The binder covers a mostly helical surface of its target, a PadR family transcriptional regulator from Alphaproteobacteria. Nonpolar side chains lie along this surface, with charged residues and short stretches of loop at its edges. The binder is a 77-residue minibinder with two helices.

Target sequence: MGRFFDHGDLRLVVLKLIADKPSYGYELIKAIETAAGGAYTPSPGVVYPTLTLLEELGYVVASEAGGGKKLYTITAEGEAFLVSNEQPVRSLFERMAEAASTSAAFSPQILRARENLKTALRLKLHGGQLTAEQIAGIAKALDDAAATIETL

Starting binder: SEERKELIRRIRIAFILSFMDFMEELYDIFEELIEELSKYISSEEIEELKEEYDEIFNELYEIMEEVLDELKELEKQ

Predicted structure:
């Protein structure tokens, strides 16, 4: 899982933020980062094409604000789309809030250990296909760690 | 005609979706590369690579915008 949101999810998050307040693209990036407590910062390379898509779908309008910046405002069609997707939107924002709580609750020591684990798994997978014994060993290591954590 | 305008609009939307899929895949590959290289090169060199990627993205996004503009011109004909 390389992304926090797929592009379908991101379009809903971005549209909801614009519904709350007319926004520039850079403000949307910051708002998402803030909502996720720093656990996720979308790149401009995902946000700006998402805005272009929302405009083409008729869900937002862009107005020129000078300096090449565009202010995005939701349309009636965009509002209706959010109403039709109320549950997915709520779930996505709850996911960001949960990520923010998890990030704030973890000590730097735990976060570093988590990143070390992710790196070890990534390196092992990049070394080629895993044997059945390697898969079983990795699964056992993870299961054992979970069991230990549950007793603390 | 209205049918032609709607077809061109659908093509624009399909193109944006394809561009987003391509850019997401490209970013995933770049992020994997950066993670691997960070073991071997300095953080300064990593930042230089990230800047180069940003420049490539900007060029690709400009091309996407140009294609969309050309499709909008076709809609007017």
């Amino acid at each position: 899982m390389g992304r926090f949101f797929d592009h379908g999810d991101l379009r809903l998050v971005v549209l909801k933020l614009i519904a709350d307040k007319p926004s520039y693209g850079y403000e949307l990036i910051k708002a998402i980062e803030t909502a996720a407590g720093g656990a996720y910062t979308p790149s401009p390379g995902v946000v700006y094409p998402t805005l272009t898509l929302l405009e083409e779908l008729g869900y937002v309008v862009a107005s020129e604000a000078g300096g090449g910046k565009k202010l995005y405002t939701i349309t009636a069609e965009g509002e209706a789309f959010l109403v039709s997707n109320e549950q997915p939107v709520r779930s996505l924002f709850e996911r960001m809030a949960e990520a923010a709580s998890t990030s704030a609750a973890f000590s730097p020591q735990i976060l570093r250990a988590r990143e070390n684990l992710k790196t070890a798994l990534r390196l092992k997978l990049h070394g080629g296909q895993l044997t059945a014994e390697q898969i079983a060993g990795i699964a056992k290591a993870l299961d054992d760690a979970a069991a230990t954590i549950e007793t603390l | 005609s209205e049918e032609r305008k709607e077809l061109i609009r659908r093509i624009r939307i399909a193109f944006i979706l394809s561009f987003m899929d391509f850019m997401e895949e490209l970013y995933d590959i770049f992020e994997e590369l950066i993670e691997e290289l960070s073991k071997y090169i300095s953080s300064e060199e990593i930042e230089e690579l990230k800047e180069e990627y940003d420049e490539i993205f900007n060029e690709l996004y400009e091309i996407m915008e140009e294609v969309l503009d050309e499709l909008k011109e076709l809609e007017k004909q």

Nothing here comes from a binding experiment; every structure and every outcome is a prediction. Each variant makes one or more swaps in the incumbent, the best binder so far, and is compared with it.

## Variant 1: Met23

Binder Met23, in the first helix, only grazes target Gly45. If we introduce p.Met23Gln, does predicted binding go down?

Result: No, it goes up, and this variant becomes the incumbent. Gln23 hydrogen-bonds to the backbone of Gly45, and binder Glu65 gains a hydrogen bond to target Thr52. Glycine leaves its backbone accessible, which probably suits an amide side chain.

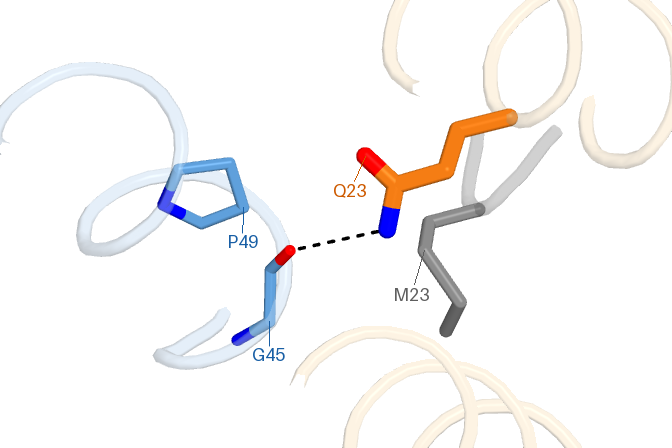
Close-up of p.Met23Gln near target Gly45 and Pro49, with the old side chain gray, the new one orange and target residues blue. Each close-up shows one of several predicted models, with close polar atoms joined by dashes; only those that persist from model to model count as bonds in the text.

## Variant 2: Met20

Met20, in the first helix, rests against target His7, Pro49, Thr50 and Leu53. Is the p.Met20Val variant expected to bind worse?

Result: No, about equally, so the incumbent stays. The shorter valine reaches only Pro49 and Leu53. Other contacts shift, including a new salt bridge from binder Asp21 to target Arg11, and the gains may offset the losses.

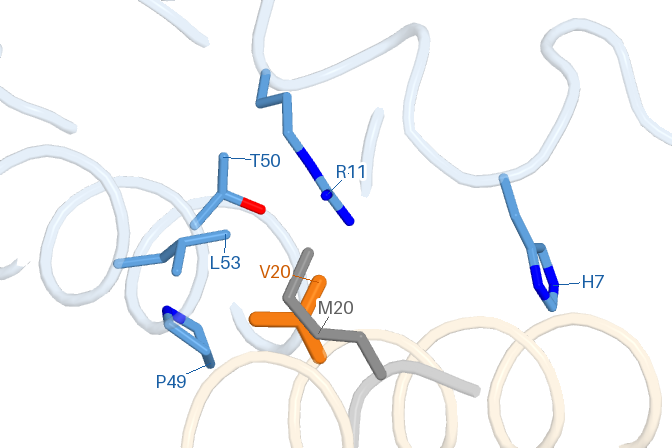
p.Met20Val beside target His7, Arg11, Pro49, Thr50 and Leu53.

## Variant 3: Arg9, Arg12 and Ile13

Early in the first helix, Arg9 hydrogen-bonds to the backbone of target Glu56, Arg12 forms a salt bridge with Glu56, and Ile13 touches Glu56 and Leu57. What do p.Arg9Tyr, p.Arg12Asn and p.Ile13Lys together do to modelled binding?

Result: It becomes far weaker, and no reliable bound arrangement emerges. Losing a salt bridge and placing a charge beside a leucine are both plausible causes, but the swaps cannot be judged separately.

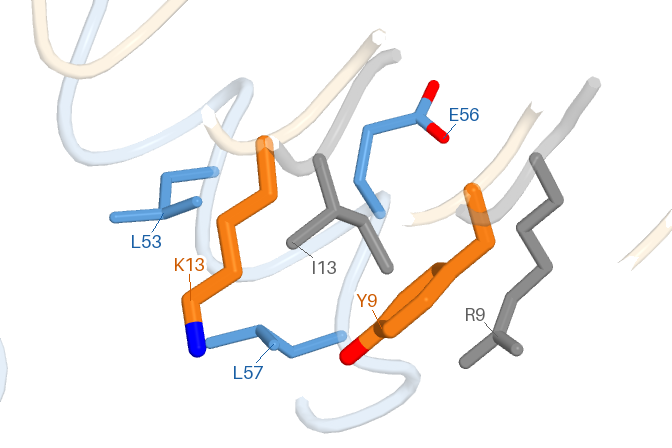
p.Ile13Lys and p.Arg9Tyr with target Leu53, Glu56 and Leu57.

## Variant 4: Gln23

The incumbent's Gln23 bonds to the backbone of target Gly45. If we introduce p.Gln23Val, does computed binding go down?

Result: Yes, it drops. Valine hardly reaches Gly45, and the bond from binder Glu65 to target Thr52 disappears too. Neither methionine nor valine offers glutamine's hydrogen bond, which likely explains why both trail it.

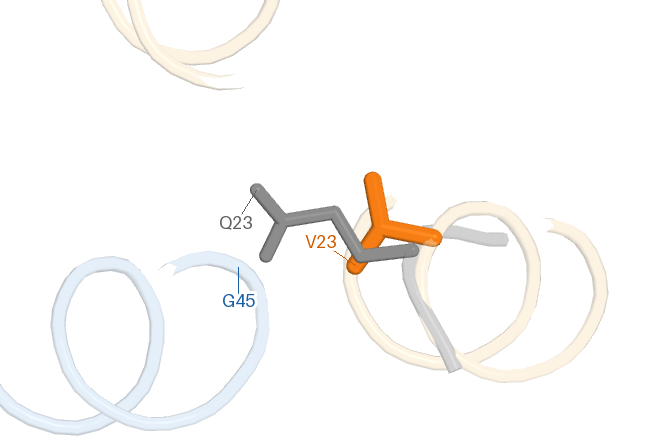
p.Gln23Val near target Gly45, with the old binder laid onto the new pose.

## Variant 5: Tyr61

Tyr61, in the second helix, lies against target Tyr48 and Pro49. Is the p.Tyr61Lys variant predicted to bind worse?

Result: Yes, far worse, with no dependable placement on the target. An aromatic ring offers a broad face to tyrosine and proline, and a flexible, charged lysine probably cannot replace it.

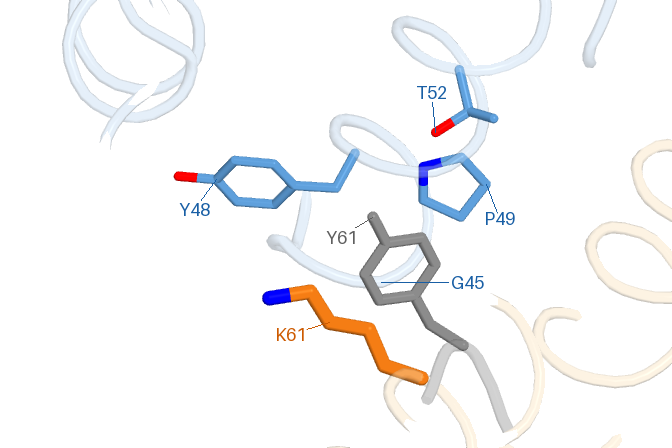
p.Tyr61Lys with target Gly45, Tyr48, Pro49 and Thr52.

## Variant 6: Ile16, Glu31 and Glu65

In the first helix, Ile16 sits against target Thr52, Leu53 and Glu56, and Glu31 against Gly2. In the second, Glu65 bonds to Thr52. How do p.Ile16Leu, p.Glu31Asn and p.Glu65Asp affect predicted binding?

Result: It becomes weaker. Leu16 trades Glu56 for Pro49, while the shorter Asn31 and Asp65 make no lasting contact. Binder Ile13 also loses target Leu57, and binder Met64 loses Thr52. Altered shape and shorter reach may both contribute.

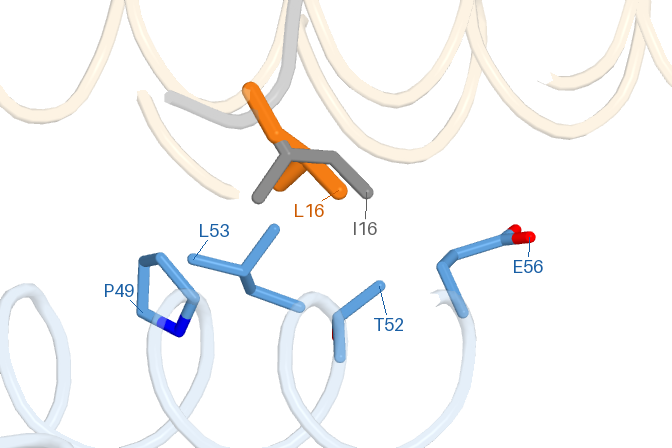
p.Ile16Leu among target Pro49, Thr52, Leu53 and Glu56, with the old binder laid onto the new pose.

## Variant 7: Arg9

Binder Arg9 donates a hydrogen bond to the backbone of target Glu56. With p.Arg9His alone, does modelled binding go down?

Result: No, it holds steady, and the incumbent is kept. Histidine makes the same backbone bond, so arginine's length and permanent charge seem unnecessary here.

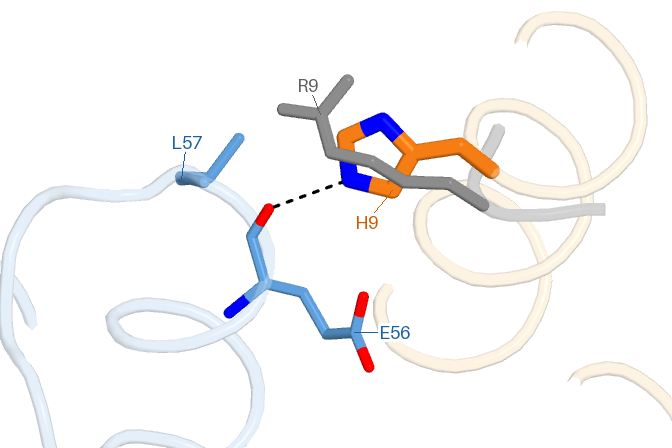
p.Arg9His beside target Glu56 and Leu57.

## Variant 8: Phe57

In the incumbent, Phe57 of the second helix just brushes target Gly45 and Val46. Is the p.Phe57Gly variant expected to bind worse?

Result: No, better, and it takes over as incumbent. Gly57 makes only faint contact with Gly45, so the contacts do not explain the gain. Removing the ring may relieve crowding, but glycine usually destabilizes helices, so this is no general recipe.

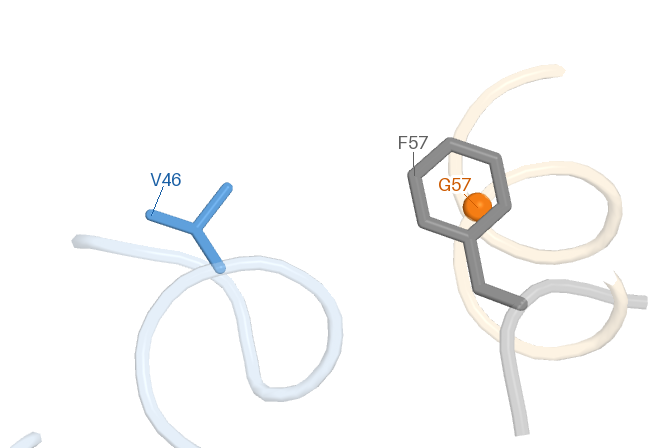
p.Phe57Gly near target Val46.

## Variant 9: Met20, Asn58 and Glu65

Met20 covers target His7, Pro49, Thr50 and Leu53. On the second helix, Asn58 skims target Pro44 and Gly45, and Glu65 bonds to Thr52. What consequence do p.Met20Ile, p.Asn58Ile and p.Glu65Met have for computed binding?

Result: It becomes stronger, and all three swaps carry forward. Ile20 contacts Pro49 and Leu53, Ile58 settles on Pro44, and Met65 lies against Thr52. Contacts also shift along the first helix, where Tyr27 leaves target Arg3 for Ser43. Nonpolar cover for a proline ring and a threonine methyl group may help, though no single swap can take the credit.

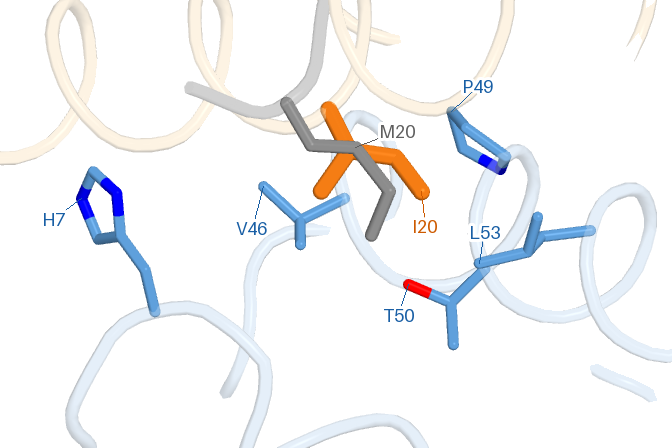
p.Met20Ile with target His7, Val46, Pro49, Thr50 and Leu53.

## Variant 10: Ile16

Binder Ile16 nestles against target Thr52, Leu53 and Glu56. If we introduce p.Ile16His, does predicted binding go down?

Result: Yes, it drops sharply. His16 still touches Thr52 and Leu53 and adds hydrogen bonds to the backbone of Pro49 and Leu53, but binder Met64 loses Thr52. A polar ring probably fits this nonpolar spot poorly, and extra hydrogen bonds do not make up for it.

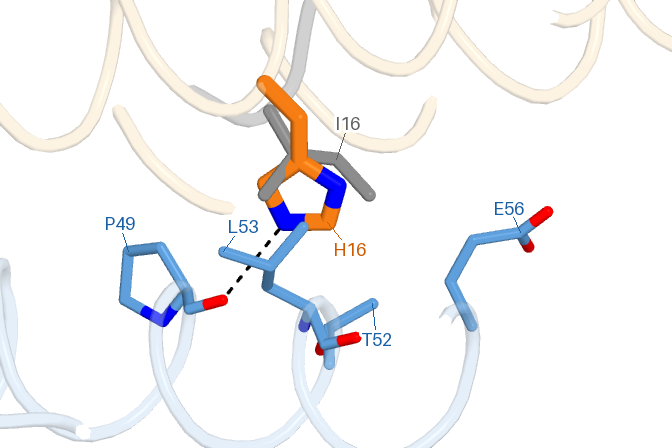
p.Ile16His among target Pro49, Thr52, Leu53 and Glu56.

## Variant 11: Leu17

Leu17, in the first helix, leans on target Leu53. Is the p.Leu17Asn variant predicted to bind worse?

Result: No, about equally, leaving the incumbent in place. Asn17 keeps the Leu53 contact and hydrogen-bonds to target Arg11. Lying between a nonpolar and a charged residue, this position seems able to use either kind of chemistry.

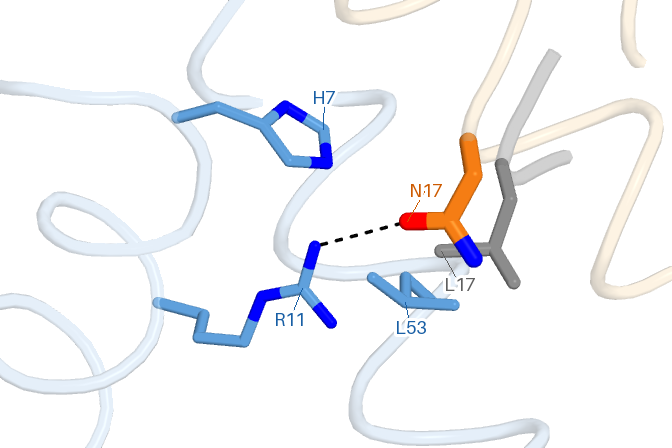
p.Leu17Asn near target His7, Arg11 and Leu53.

## Variant 12: Asp54

Asp54, in the second helix, sits against target Pro44. What does p.Asp54Leu do to modelled binding?

Result: It becomes weaker. Leucine makes only slight contact with Pro44, and binder Tyr27 loses target Ser43. The compact aspartate may fit this edge better; a more hydrophobic residue does not automatically pack well against proline.

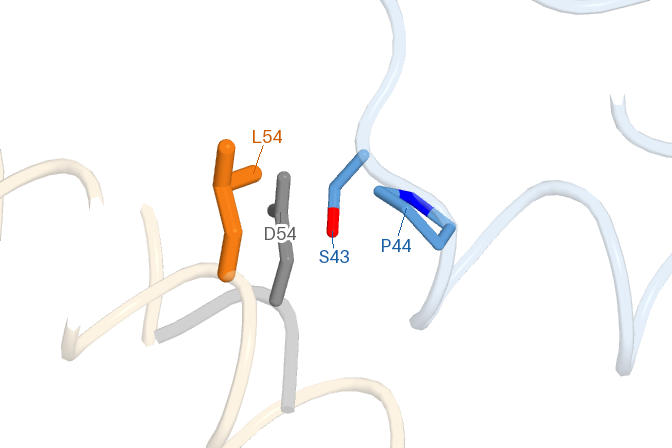
p.Asp54Leu beside target Ser43 and Pro44.

## Variant 13: Glu32

Glu32, late in the first helix, has only a glancing contact with target Met1. If we introduce p.Glu32Gln, does computed binding go down?

Result: No, it holds steady, and the swap is not kept. Gln32 has no consistent partner, so this position appears to lie outside the working interface.

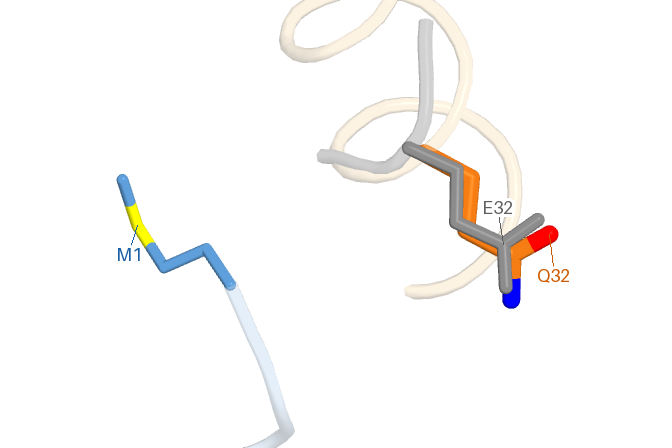
p.Glu32Gln near target Met1.

## Variant 14: Leu68

Leu68, in the second helix, scarcely reaches target Thr52. Is the p.Leu68Phe variant expected to bind worse?

Result: No, about equally, and the incumbent stands. The larger ring contacts Thr52 and Glu56, but binder Met64 loses Pro49 and Thr52. One contact patch seems simply to replace another.

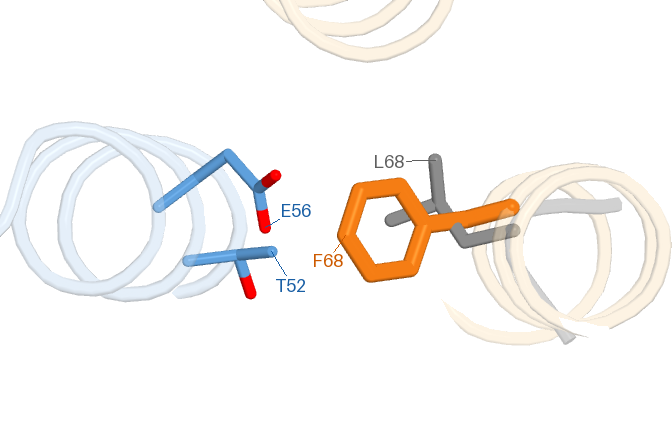
p.Leu68Phe with target Thr52 and Glu56.

## Variant 15: Leu17, Phe19 and Glu24

Along the first helix, Leu17 touches target Leu53, Phe19 touches Pro49, and Glu24 touches His7 and Val46. What consequence do p.Leu17Glu, p.Phe19His and p.Glu24Met have for predicted binding?

Result: It becomes stronger, giving a new incumbent. Glu17 keeps Leu53 and forms a salt bridge with target Arg11, while His19 stays on Pro49. Met24 spreads across target Arg3, Asp6, His7, Leu10 and Val46, and binder Ile20 now reaches His7 and Thr50. Methionine's flexible, nonpolar chain plausibly suits that hollow, but its share of the gain is not isolated.

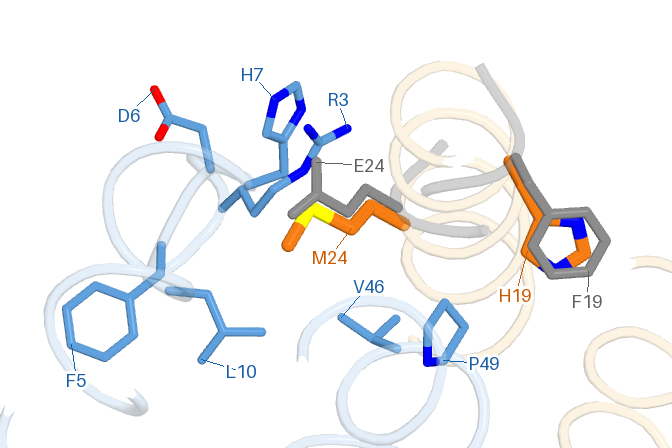
p.Glu24Met and p.Phe19His with target Arg3, Phe5, Asp6, His7, Leu10, Val46 and Pro49.

## Variant 16: Glu17

Binder Glu17 pairs with target Arg11 and touches Leu53. If we introduce p.Glu17Ser, does modelled binding go down?

Result: No, it holds steady, and the incumbent keeps Glu17. Serine merely brushes target His7 and Leu53, while binder Glu25 gains a salt bridge to target Arg3. The Arg11 bridge appears dispensable, or at least replaceable.

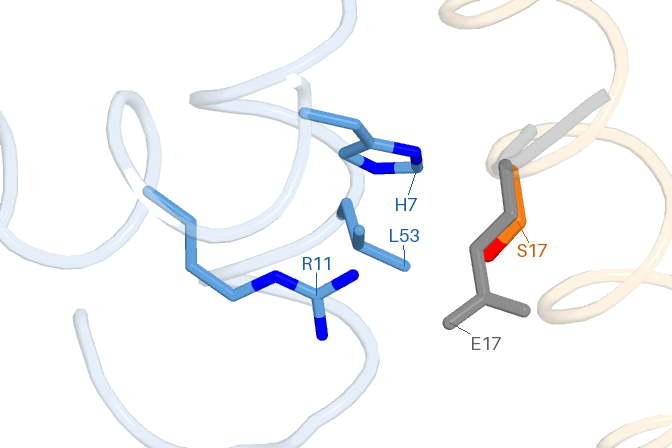
p.Glu17Ser near target His7, Arg11 and Leu53.

## Variant 17: Ile16, Glu17 and Met24

Binder Ile16 now contacts target Leu53 and Glu56, Glu17 contacts Arg11 and Leu53, and Met24 spans Arg3, Asp6, His7, Leu10 and Val46. Is a variant with p.Ile16Ala, p.Glu17His and p.Met24Leu predicted to bind worse?

Result: Yes, far worse. Ala16 retains only Leu53, His17 exchanges the Arg11 bridge for a hydrogen bond to His7, and Leu24 falls short of Leu10. Since position 17 tolerates other swaps, lost packing at 16 or 24 is the likelier cause, though this variant cannot settle it.

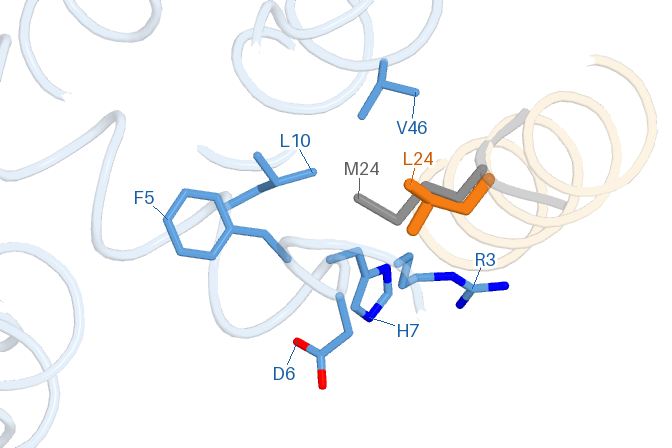
p.Met24Leu among target Arg3, Phe5, Asp6, His7, Leu10 and Val46.

## Variant 18: Tyr61

Binder Tyr61 lies on target Tyr48 and Pro49 and, in this incumbent, hydrogen-bonds to Thr52. What does p.Tyr61Phe do to computed binding?

Result: Very little; it is about unchanged, and tyrosine stays. Phenylalanine keeps both packing contacts without the hydrogen bond. Set beside the lysine variant, this suggests that the ring matters much more than the hydroxyl.

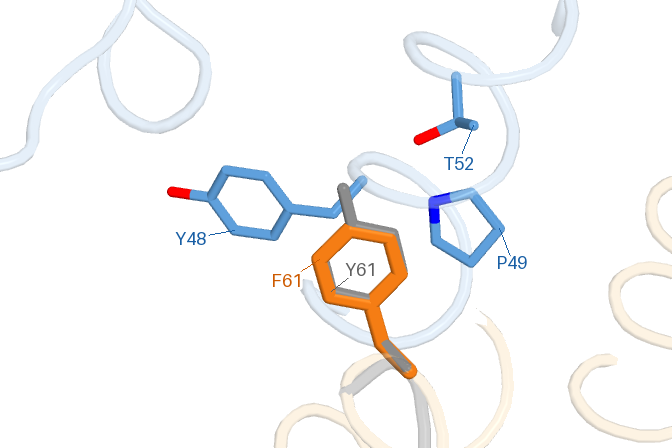
p.Tyr61Phe with target Tyr48, Pro49 and Thr52.

## Variant 19: Asp21

Asp21, in the first helix, hydrogen-bonds to target His7. If we introduce p.Asp21Thr, does predicted binding go down?

Result: No, it holds steady, and the incumbent remains. Threonine only grazes His7, and binder Tyr27 loses target Ser43, while binder Glu17 gains contact with His7. The hydrogen bond seems to add little by itself.

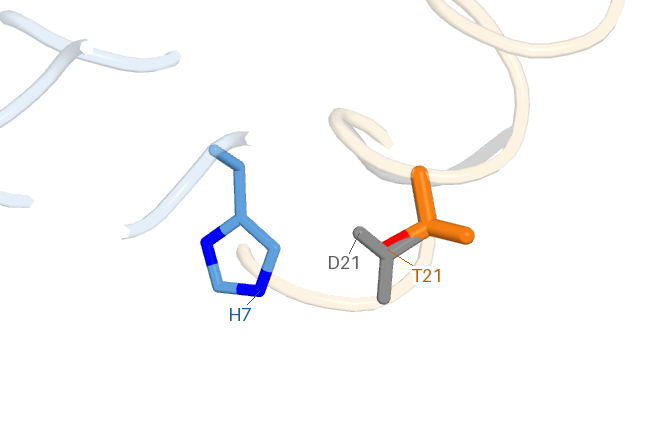
p.Asp21Thr beside target His7.

## What this target favors

The best design overall is variant 15, which has a confidently modelled interface and is predicted to bind far better than the starting binder. It carries p.Leu17Glu, p.Phe19His, p.Met20Ile, p.Met23Gln, p.Glu24Met, p.Phe57Gly, p.Asn58Ile and p.Glu65Met.

Final binder: SEERKELIRRIRIAFIESHIDFQMELYDIFEELIEELSKYISSEEIEELKEEYDEIGIELYEIMMEVLDELKELEKQ

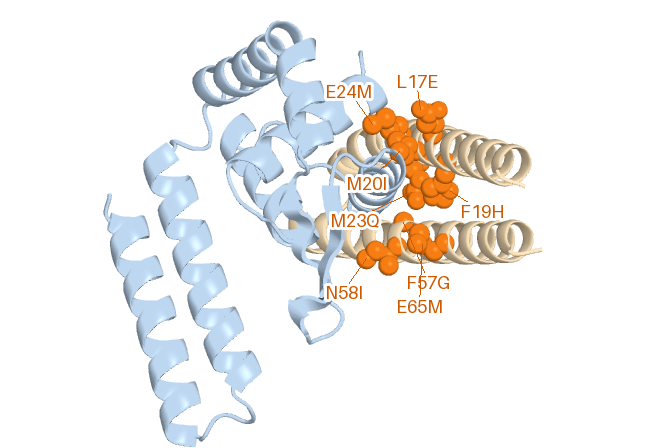
The whole final complex, with the target pale blue, the binder pale orange and side chains that differ from the start as orange spheres.

The predictions favor close nonpolar packing along the target helix that carries Tyr48, Pro49, Thr52 and Leu53. The clearest preferences are an aromatic ring at binder position 61 and isoleucine at 16. Beside them, a hydrogen-bonding side chain such as glutamine at 23 suits the backbone of target Gly45, and glycine does better than phenylalanine at 57.

Nonpolar side chains at binder positions 20, 24, 58 and 65 extend the cover toward target Leu10, Pro44 and Thr52, although the final choices there arrive only in combinations. At the far edge, binder Arg12 and Lys72 pair with target Glu56 and Ile13 covers Leu57. These are sensible to retain, but none is tested alone. Binder positions 9, 17, 21, 32 and 68 tolerate the single swaps tried.

The predictions argue against lysine at binder position 61, histidine at 16, valine at 23, leucine at 54, and replacing 9, 12 and 13 together as in variant 3. They give no support to trading snug central packing for extra hydrogen bonds.